A nanobody against a RidA family protein

A glutamate on a helix, flanked by small alanines and a leucine, is the most distinctive residue of this site on a RidA family protein from Rhodobacterales. It places a negative charge beside a nonpolar patch, with more acidic residues in the nearby loops.

Target sequence: MAQSIHVPGLQHTPPIPNAARVGPLLESGGIVGVDPATRQVPEDLAGQCAQMFANMRAILAAAGAEPSQVVKLTVWMVPGAGKEALDAEWLAMWPDAAQRPARQTFDGALKAPVRIQCAFTAWGGVKPHPTKVAAV

Starting nanobody: QVQLQESGGGSVQAGGSLRLSCVASGSVDSIISMDWYRQAPGKQRELVAGIFDGGTTIYGDFVKGRFTISRDNAKNTVYLQMDSLKPEDTAVYYCAARVRISRYGYKLYWGHGTQVTVSS

Co-folded model of the target and the binder:
């Protein structure tokens, strides 16, 4: 049976979890740059990238997982968007070039105002994790 | 907490140079990267350059070798040397810092911005 992972403030409109785990396999749903307190996305791509990565870290933490367990990050961006703001968040989350997950980026038909979305696949068991996350 | 103070903006003719500076204060030991972003009127903010712990740098495609980011760790200061400036570089330039706030988390702090105006 899959274990459903929920993060307060990141709930989807449809009745789906933020991620699901079966044994060592953890799969996220779609992750966007929604602010969990206001339920709005930042206006620009740079802000959405930052919030999307913050949300990904919150989902990983709720699943008892770490960035090092991510195998692949799949990204959808509005057509023509530059990847530099994405790359800044990527380098911050995975600073060691020898320890980065796979990444694949697609043009996506994202619903305005969303400019970027991601999903991850992770592998490994539940890790000890911090008792709190200071997401403001 | 981190506070960021930009300086070095101003007006210059096309082909000229400017050097922007950003001084970080507060919890500076937790900074994992410092970036420059810019925003022109009616446009979205875009990354100009970033420098990370360990010295890795990134640049926006539009930079094309004209700008160089560097850091002076003793002064907690990041610089953006802007050469061969074009009217299209006219924007407000923002300093930003990524600051570690937990084992897996960081927060992005923004400066107030400095205006760069390049006249033809």
């Amino acid at each position: 049976m899959a274990q459903s992972i929920h993060v307060p403030g990141l709930q989807h409109t449809p009745p789906i979890p933020n991620a699901a785990r079966v044994g060592p396999l953890l799969e996220s749903g779609g992750i966007v740059g929604v602010d969990p307190a206001t339920r709005q996305v930042p206006e620009d791509l740079a802000g959405q990238c930052a919030q999307m990565f913050a949300n990904m870290r919150a989902i990983l933490a709720a699943a008892g997982a770490e960035p090092s367990q991510v195998v692949k990050l799949t990204v959808w961006m509005v057509p023509g968007a530059g990847k530099e703001a994405l790359d800044a968040e990527w380098l911050a989350m995975w600073p060691d070039a020898a320890q980065r997950p796979a990444r694949q980026t697609f043009d996506g038909a994202l619903k305005a105002p969303v400019r970027i979305q991601c999903a991850f696949t992770a592998w490994g068991g539940v890790k000890p994790h911090p008792t709190k996350v200071a997401a403001v | 907490q981190v506070q960021l103070q930009e300086s070095g903006g101003g007006s210059v003719q096309a082909g000229g140079s400017l050097r922007l500076s950003c001084v970080a204060s507060g919890s500076v030991d937790s900074i994992i990267s410092m970036d420059w972003y810019r925003q022109a009127p009616g446009k979205q903010r875009e990354l100009v350059a970033g420098i990370f712990d360990g010295g890795t740098t990134i640049y926006g495609d539009f930079v094309k070798g004209r700008f160089t980011i560097s850091r002076d760790n003793a002064k907690n200061t990041v610089y953006l040397q802007m050469d061969s400036l074009k009217p299209e570089d006219t924007a407000v330039y923002y300093c930003a810092a990524r600051v570690r706030i937990s084992r897996y988390g960081y927060k992005l702090y923004w400066g107030h911005g400095t205006q760069v105006t390049v006249s033809s």

All structures and outcomes here are computed, reflecting the predicted quality of the interface with no experiment behind them. Residues are numbered sequentially along each chain, not by an antibody scheme.

At the start, that glutamate, target Glu89, pairs with Arg98 and Tyr106 of the binder's CDR3. Binder Ile32, Phe52 and Ile58 cover the patch formed by target Ala88, Leu91 and Ala92. Farther out, binder Arg103 and Tyr104 meet target Glu66, while framework residues Gln44 and Arg45 meet target Asp44.

Round 1. Asp35Ala in CDR1 and Tyr106Arg in CDR3 together underperform the starting design in silico by a wide margin. Binder Asp35 only grazes target Ala88, whereas Tyr106 hydrogen-bonds to target Arg57 and Glu89 and rests against Ala92. The variant has no reliable modelled placement. An arginine beside target Arg57 may be repelled, but the effects of the two mutations cannot be separated, and both are dropped.

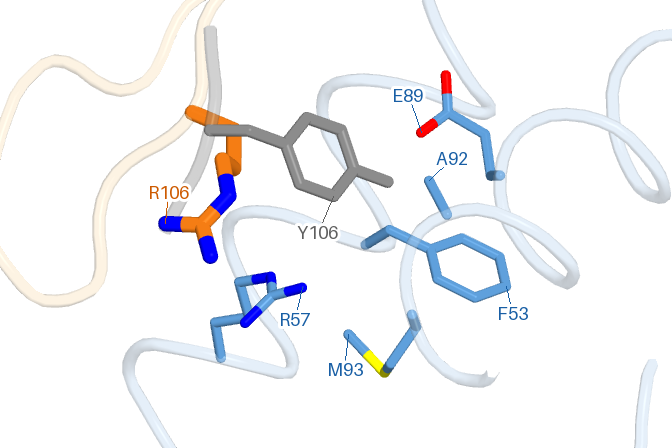
Tyr106Arg near target Arg57, Glu89 and Ala92, with the old side chain in gray, the new one in orange and target residues in blue. Dashes in these pictures mark polar contacts in a single prediction; the text follows the consensus of the predictions, so the two can differ.

Round 2. Tyr104Trp in CDR3 outperforms the starting design in silico and becomes the running best. The tyrosine hydrogen-bonds to target Glu66 and lies against Glu66 and Pro67. Tryptophan gives up the hydrogen bond but stays against both residues. This suggests that the hydroxyl is dispensable and that a broader ring suits the surface around the proline.

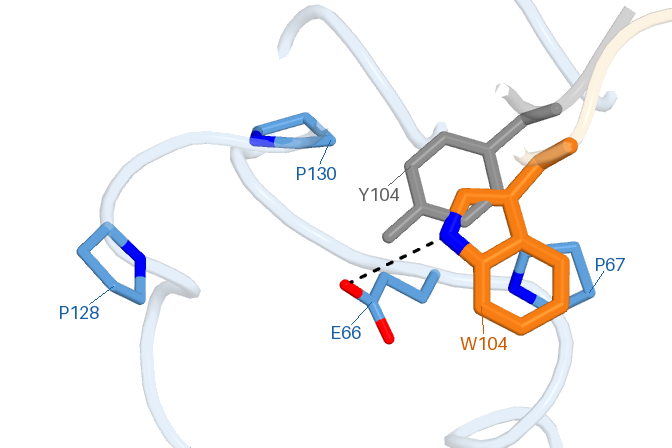
Tyr104Trp beside target Glu66, Pro67, Pro128 and Pro130.

Round 3. With Ile58Phe in CDR2 and Arg103Gln in CDR3, the design falls far below the running best in silico. Beforehand, binder Ile58 touches target Ala88 and Arg103 forms a salt bridge with target Glu66; afterward, the nanobody cannot be placed with confidence. Crowding by the ring, loss of the charge pair or both could be responsible. Neither mutation is kept.

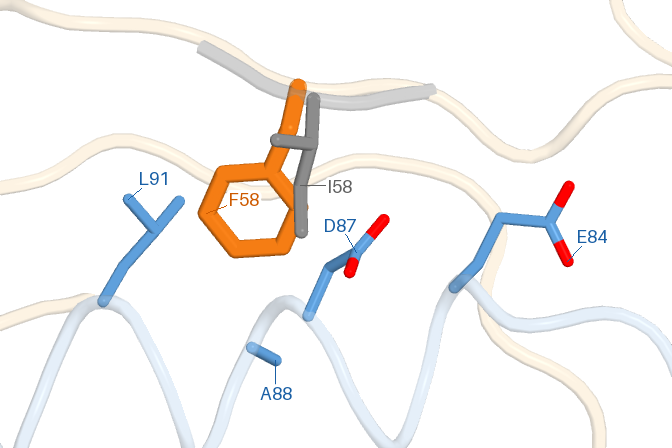
Ile58Phe, laid onto the earlier design's pose, with target Glu84, Asp87, Ala88 and Leu91.

Round 4. Tyr59Asn in CDR2, with Ser102Gly and Lys107Glu in CDR3, outperforms the running best in silico, and all three carry forward. Their own contacts explain little. Binder position 59 grazes target Glu84 either way, Gly102 gives up the serine's faint contact with target Thr131, Lys132 and Ala134, and position 107 has no lasting partner before or after. Elsewhere, binder Gln44 gains a hydrogen bond to target Arg115, Thr56 reaches target Leu91, and binder Arg100 bonds to the backbone of target Ala92, while binder Tyr37 and Gln44 shed some earlier contacts. The benefit may come from this resettling, with no single mutation identifiable as its cause.

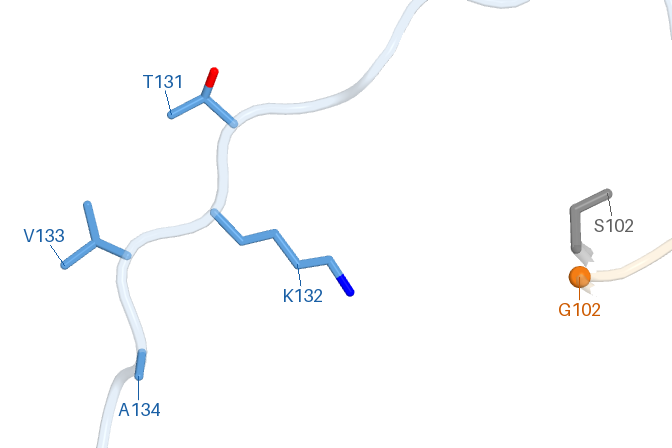
Ser102Gly alongside target Thr131, Lys132, Val133 and Ala134.

Round 5. Phe52Leu in CDR2 plus Arg103Tyr in CDR3 underperforms heavily in silico. Binder Phe52 spans target Ala88, Leu91 and Ala92, whereas leucine leaves both alanines and touches Leu91 and Pro95. Tyr103 trades the salt bridge to target Glu66 for a glancing contact with His129. The nanobody shifts, and its Ile32 comes off target Ala92. Either mutation could account for the decline, and the running best stands.

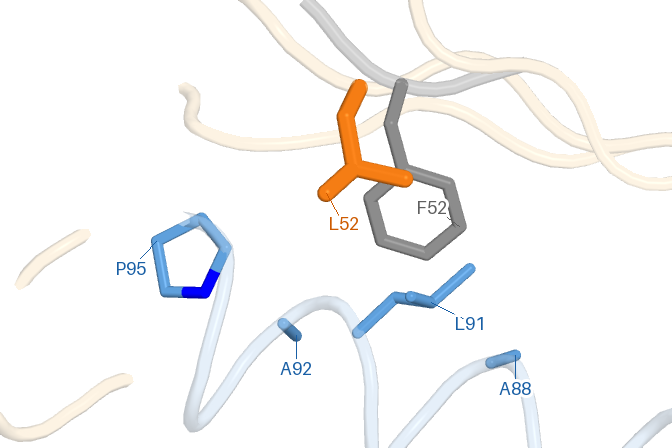
Phe52Leu with target Ala88, Leu91, Ala92 and Pro95.

Round 6. Thr57Ile in CDR2 underperforms the running best in silico and is set aside. Neither side chain makes a lasting contact with the target, so the contacts do not explain the result.

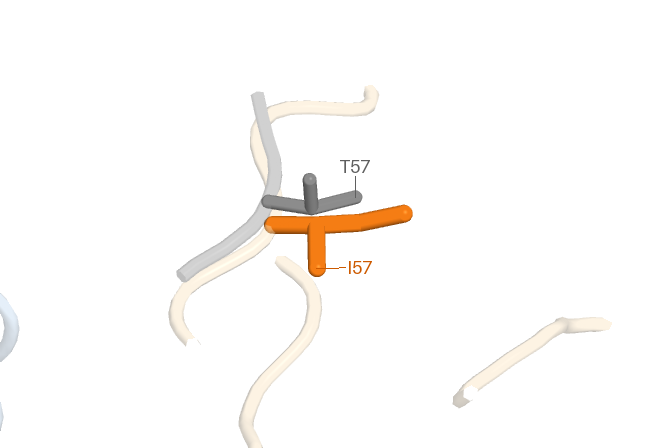
Thr57Ile, with no target residue close enough to be drawn.

Round 7. Thr56Glu in CDR2 comes out about level with the running best in silico. Glutamate keeps the threonine's contact with target Leu91 and adds a salt bridge to the target's Arg100, while binder Ile58 picks up target Glu84, Asp87 and Leu91. An exposed charge pair may only just repay the cost of displacing water. The running best retains threonine.

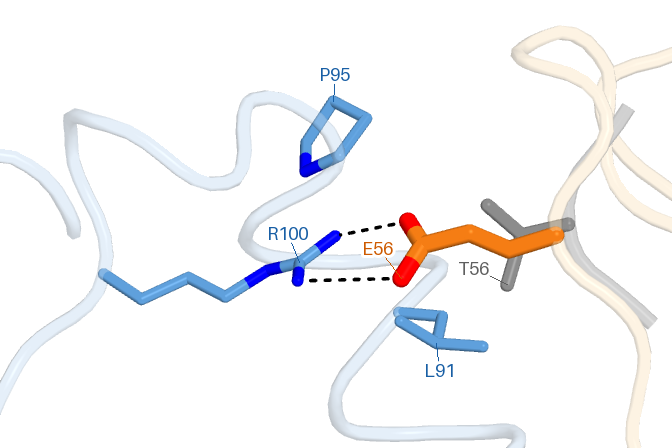
Thr56Glu near target Leu91, Pro95 and Arg100.

Round 8. Combining Ile32Leu in CDR1, Phe52Trp in CDR2 and Arg100Val in CDR3 gives a design that greatly underperforms in silico. All three original residues converge on target Ala92, the first two by packing and the arginine by a hydrogen bond to its backbone. No dependable pose emerges for the variant, which is discarded. The fit around this alanine may be too close for so much reshaping at once.

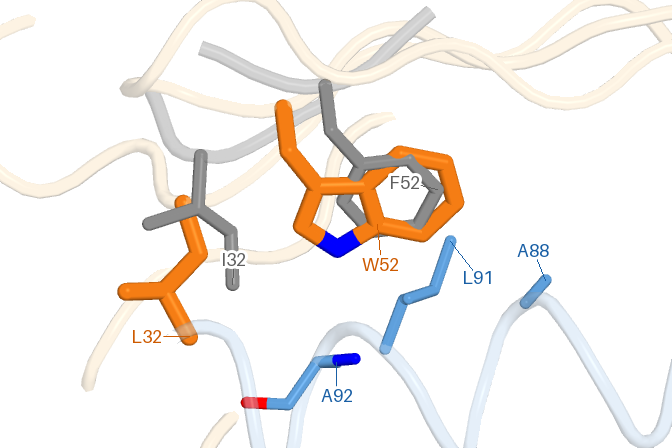
Phe52Trp and Ile32Leu around target Ala88, Leu91 and Ala92.

Round 9. On its own, Tyr106Glu in CDR3 underperforms severely in silico and is rejected. The tyrosine lies against target Glu89 and hydrogen-bonds to it; with glutamate, the modelled complex becomes uncertain. The likely reason is that a ring bearing a hydrogen-bond donor gives way to a negative charge facing another negative charge.

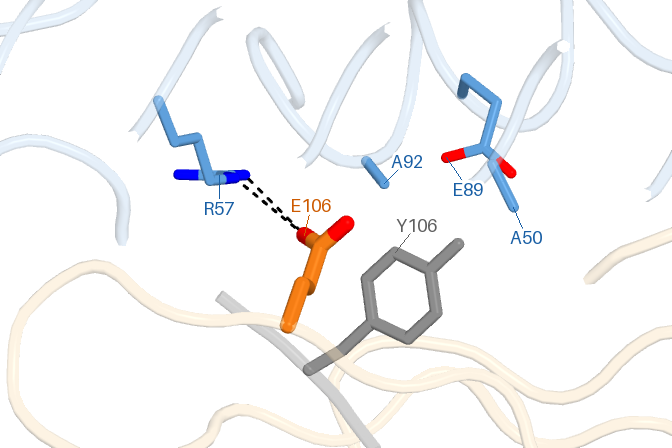
Tyr106Glu among target Ala50, Arg57, Glu89 and Ala92.

Round 10. Ile32Leu in CDR1 and Gly105Phe in CDR3 leave the design far behind the running best in silico. Binder Phe105 settles against target Arg57 and Ala61, where glycine only brushes Arg57, but Leu32 loses the isoleucine's contact with target Ala92. Binder Arg100 also lets go of Ala92, and Thr56 of target Leu91. New packing, including some by the framework, apparently fails to offset these losses along the helix. Neither mutation carries forward.

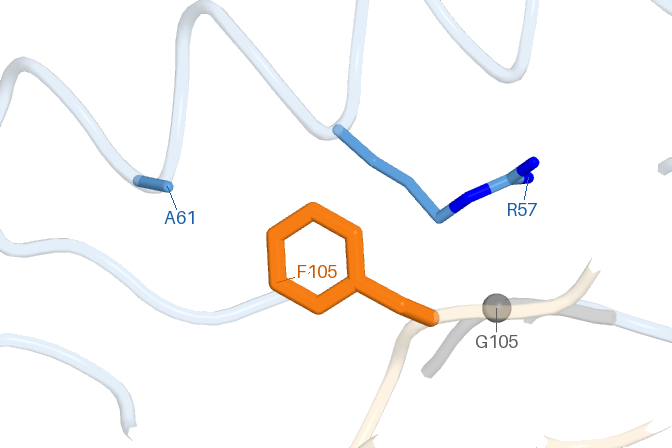
Gly105Phe next to target Arg57 and Ala61.

Round 11. Thr56Glu paired with Ile58Val, both in CDR2, outperforms in silico and gives the new running best. Binder Glu56 again touches target Leu91 and bridges to target Arg100. Valine lies against target Glu84, Asp87 and Ala88, where the isoleucine reaches only Ala88. Since Thr56Glu alone is neutral, the valine appears to make the difference, by itself or together with the glutamate. Isoleucine reaches the same residues in round 7, so the advantage may be an easier fit for the smaller side chain.

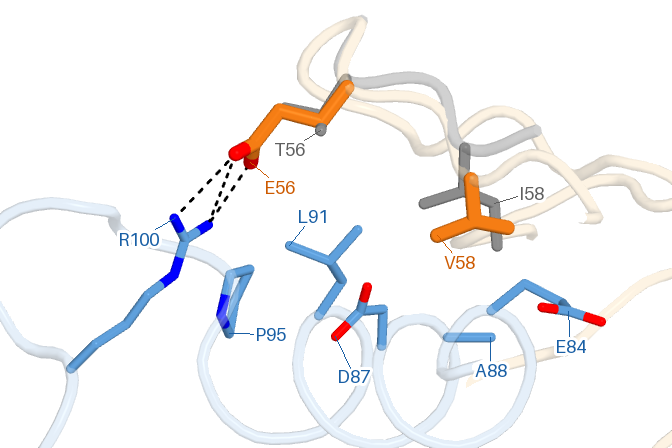
Ile58Val and Thr56Glu with target Glu84, Asp87, Ala88, Leu91 and Arg100.

Round 12. Phe52Leu in CDR2 with Arg103Lys in CDR3 underperforms by a large margin in silico, and both are dropped. Lysine preserves the salt bridge to target Glu66. Leucine again abandons target Ala88 and Ala92, touching Leu91 and Pro95, and binder Ile32 and Arg100 lose Ala92 too. With the charge pair intact, suspicion falls on the missing phenyl ring, although Phe52Leu is not tested alone.

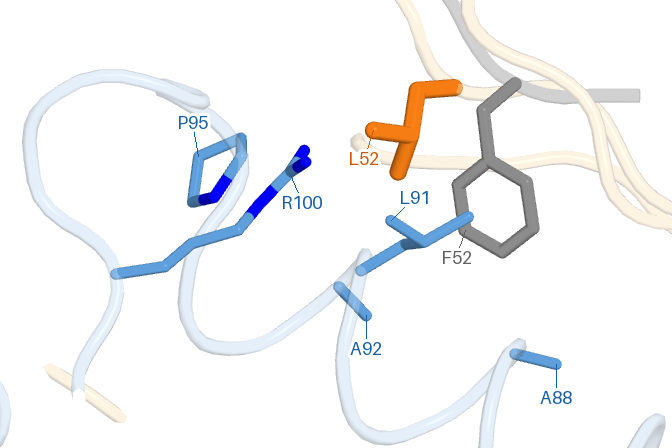
Phe52Leu beside target Ala88, Leu91, Ala92, Pro95 and Arg100.

Round 13. Tyr106Ser in CDR3 underperforms the running best in silico. Tyrosine hydrogen-bonds to target Glu89 and covers both Glu89 and Ala92, while serine merely skims target Arg57. A hydroxyl on so short a side chain presumably cannot reach the glutamate, and there is no ring to pack. Tyrosine stays.

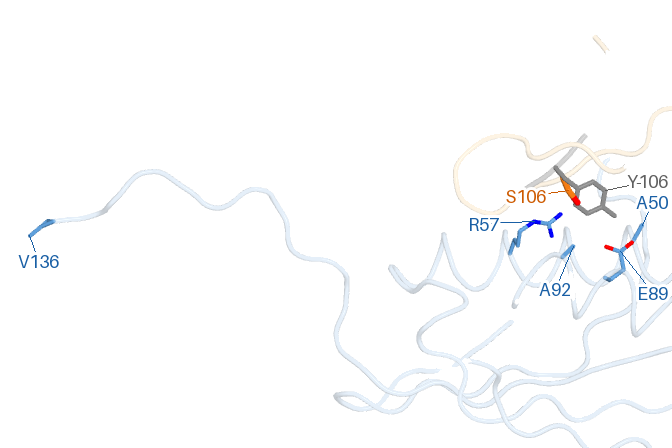
Tyr106Ser with target Arg57, Glu89 and Ala92.

Round 14. A variant carrying Ile32Arg in CDR1 and Tyr106Gln in CDR3 underperforms sharply in silico and is not kept. Binder Arg32 still touches target Ala92 and now bonds to its backbone, while binder Arg100 loses its own bond there. Gln106 keeps the hydrogen bond to target Glu89 but leans on Arg57 instead of Glu89 and Ala92. Polar contacts seem a poor substitute for the original side chains' packing, though each mutation's share is unknown.

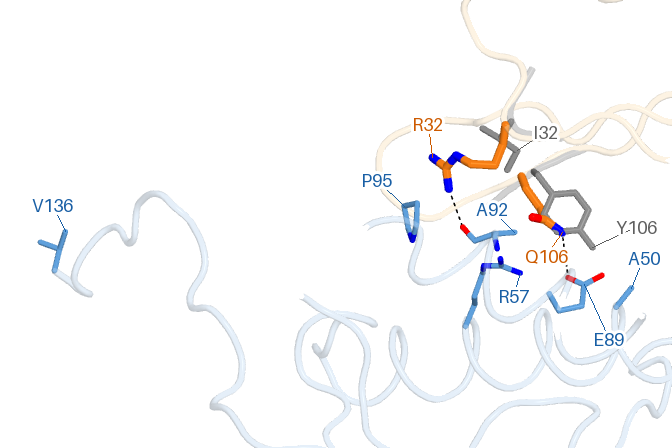
Tyr106Gln and Ile32Arg near target Arg57, Glu89, Ala92 and Pro95.

Round 15. Ile32Met in CDR1, with Arg100Ser and Tyr106Asp in CDR3, greatly underperforms the running best in silico. The original residues all contact target Ala92, and the tyrosine also bonds to target Glu89. The variant yields no trustworthy placement and is discarded. Aspartate may be repelled by Glu89, as proposed for glutamate in round 9, but any of the three mutations could contribute.

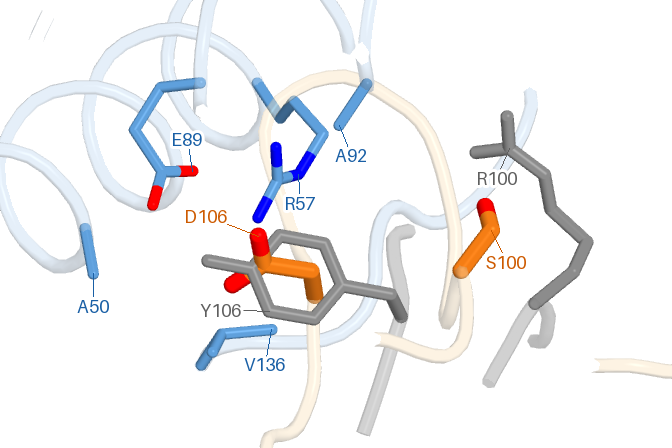
Tyr106Asp and Arg100Ser, laid onto the earlier design's pose, with target Arg57, Glu89 and Ala92.

Round 16. Asn59Tyr in CDR2 and Arg98Ile in CDR3 together underperform heavily in silico, leaving the running best unchanged. Binder Asn59 only grazes target Glu84, whereas Arg98 forms a salt bridge with target Glu89. The variant's position on the target is unresolved. Because earlier designs accommodate Tyr59, loss of the salt bridge is the likelier cause, though it is not isolated.

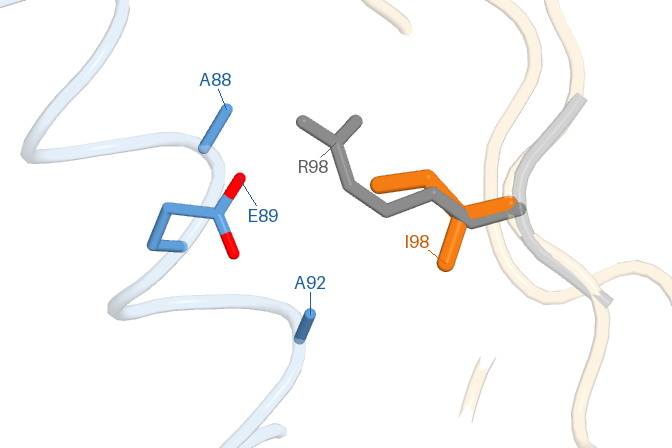
Arg98Ile, laid onto the earlier design's pose, with target Ala88, Glu89 and Ala92.

The best design overall is the one from round 11, carrying Thr56Glu, Ile58Val, Tyr59Asn, Ser102Gly, Tyr104Trp and Lys107Glu. It far outperforms the starting nanobody in silico, and its interface is predicted with confidence.

Final nanobody: QVQLQESGGGSVQAGGSLRLSCVASGSVDSIISMDWYRQAPGKQRELVAGIFDGGETVNGDFVKGRFTISRDNAKNTVYLQMDSLKPEDTAVYYCAARVRIGRWGYELYWGHGTQVTVSS

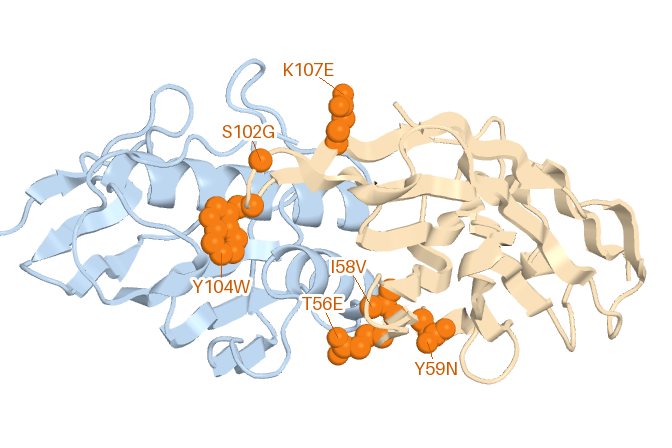
The whole final complex, with the target in pale blue, the binder in pale orange and side chains that differ from the start as orange spheres.

The predictions favor a binder that covers target Ala88, Leu91 and Ala92 while satisfying Glu89. On the binder, that means isoleucine at 32, a phenyl ring at 52, an arginine at 100 reaching the helix backbone, and Arg98 and Tyr106 engaging the glutamate. Among these, the evidence is most direct for Tyr106, since the others change only in combination.

Around that core, the predictions favor a broad aromatic at binder position 104 against target Pro67, a positive charge at 103 for target Glu66, and a compact valine at 58 alongside a glutamate at 56 facing target Arg100. The binder's framework Gln44, Arg45 and Leu47 also make contacts and its Asp61 sits near the like-charged target Glu84, but none of these is tested.

The changes to avoid, as modelled, are acidic or short side chains at binder position 106, isoleucine at 57, and combinations that remove the charge at 98 or 103 or loosen the cluster around target Ala92. An added salt bridge or extra packing at the edge does not by itself ensure better predicted binding.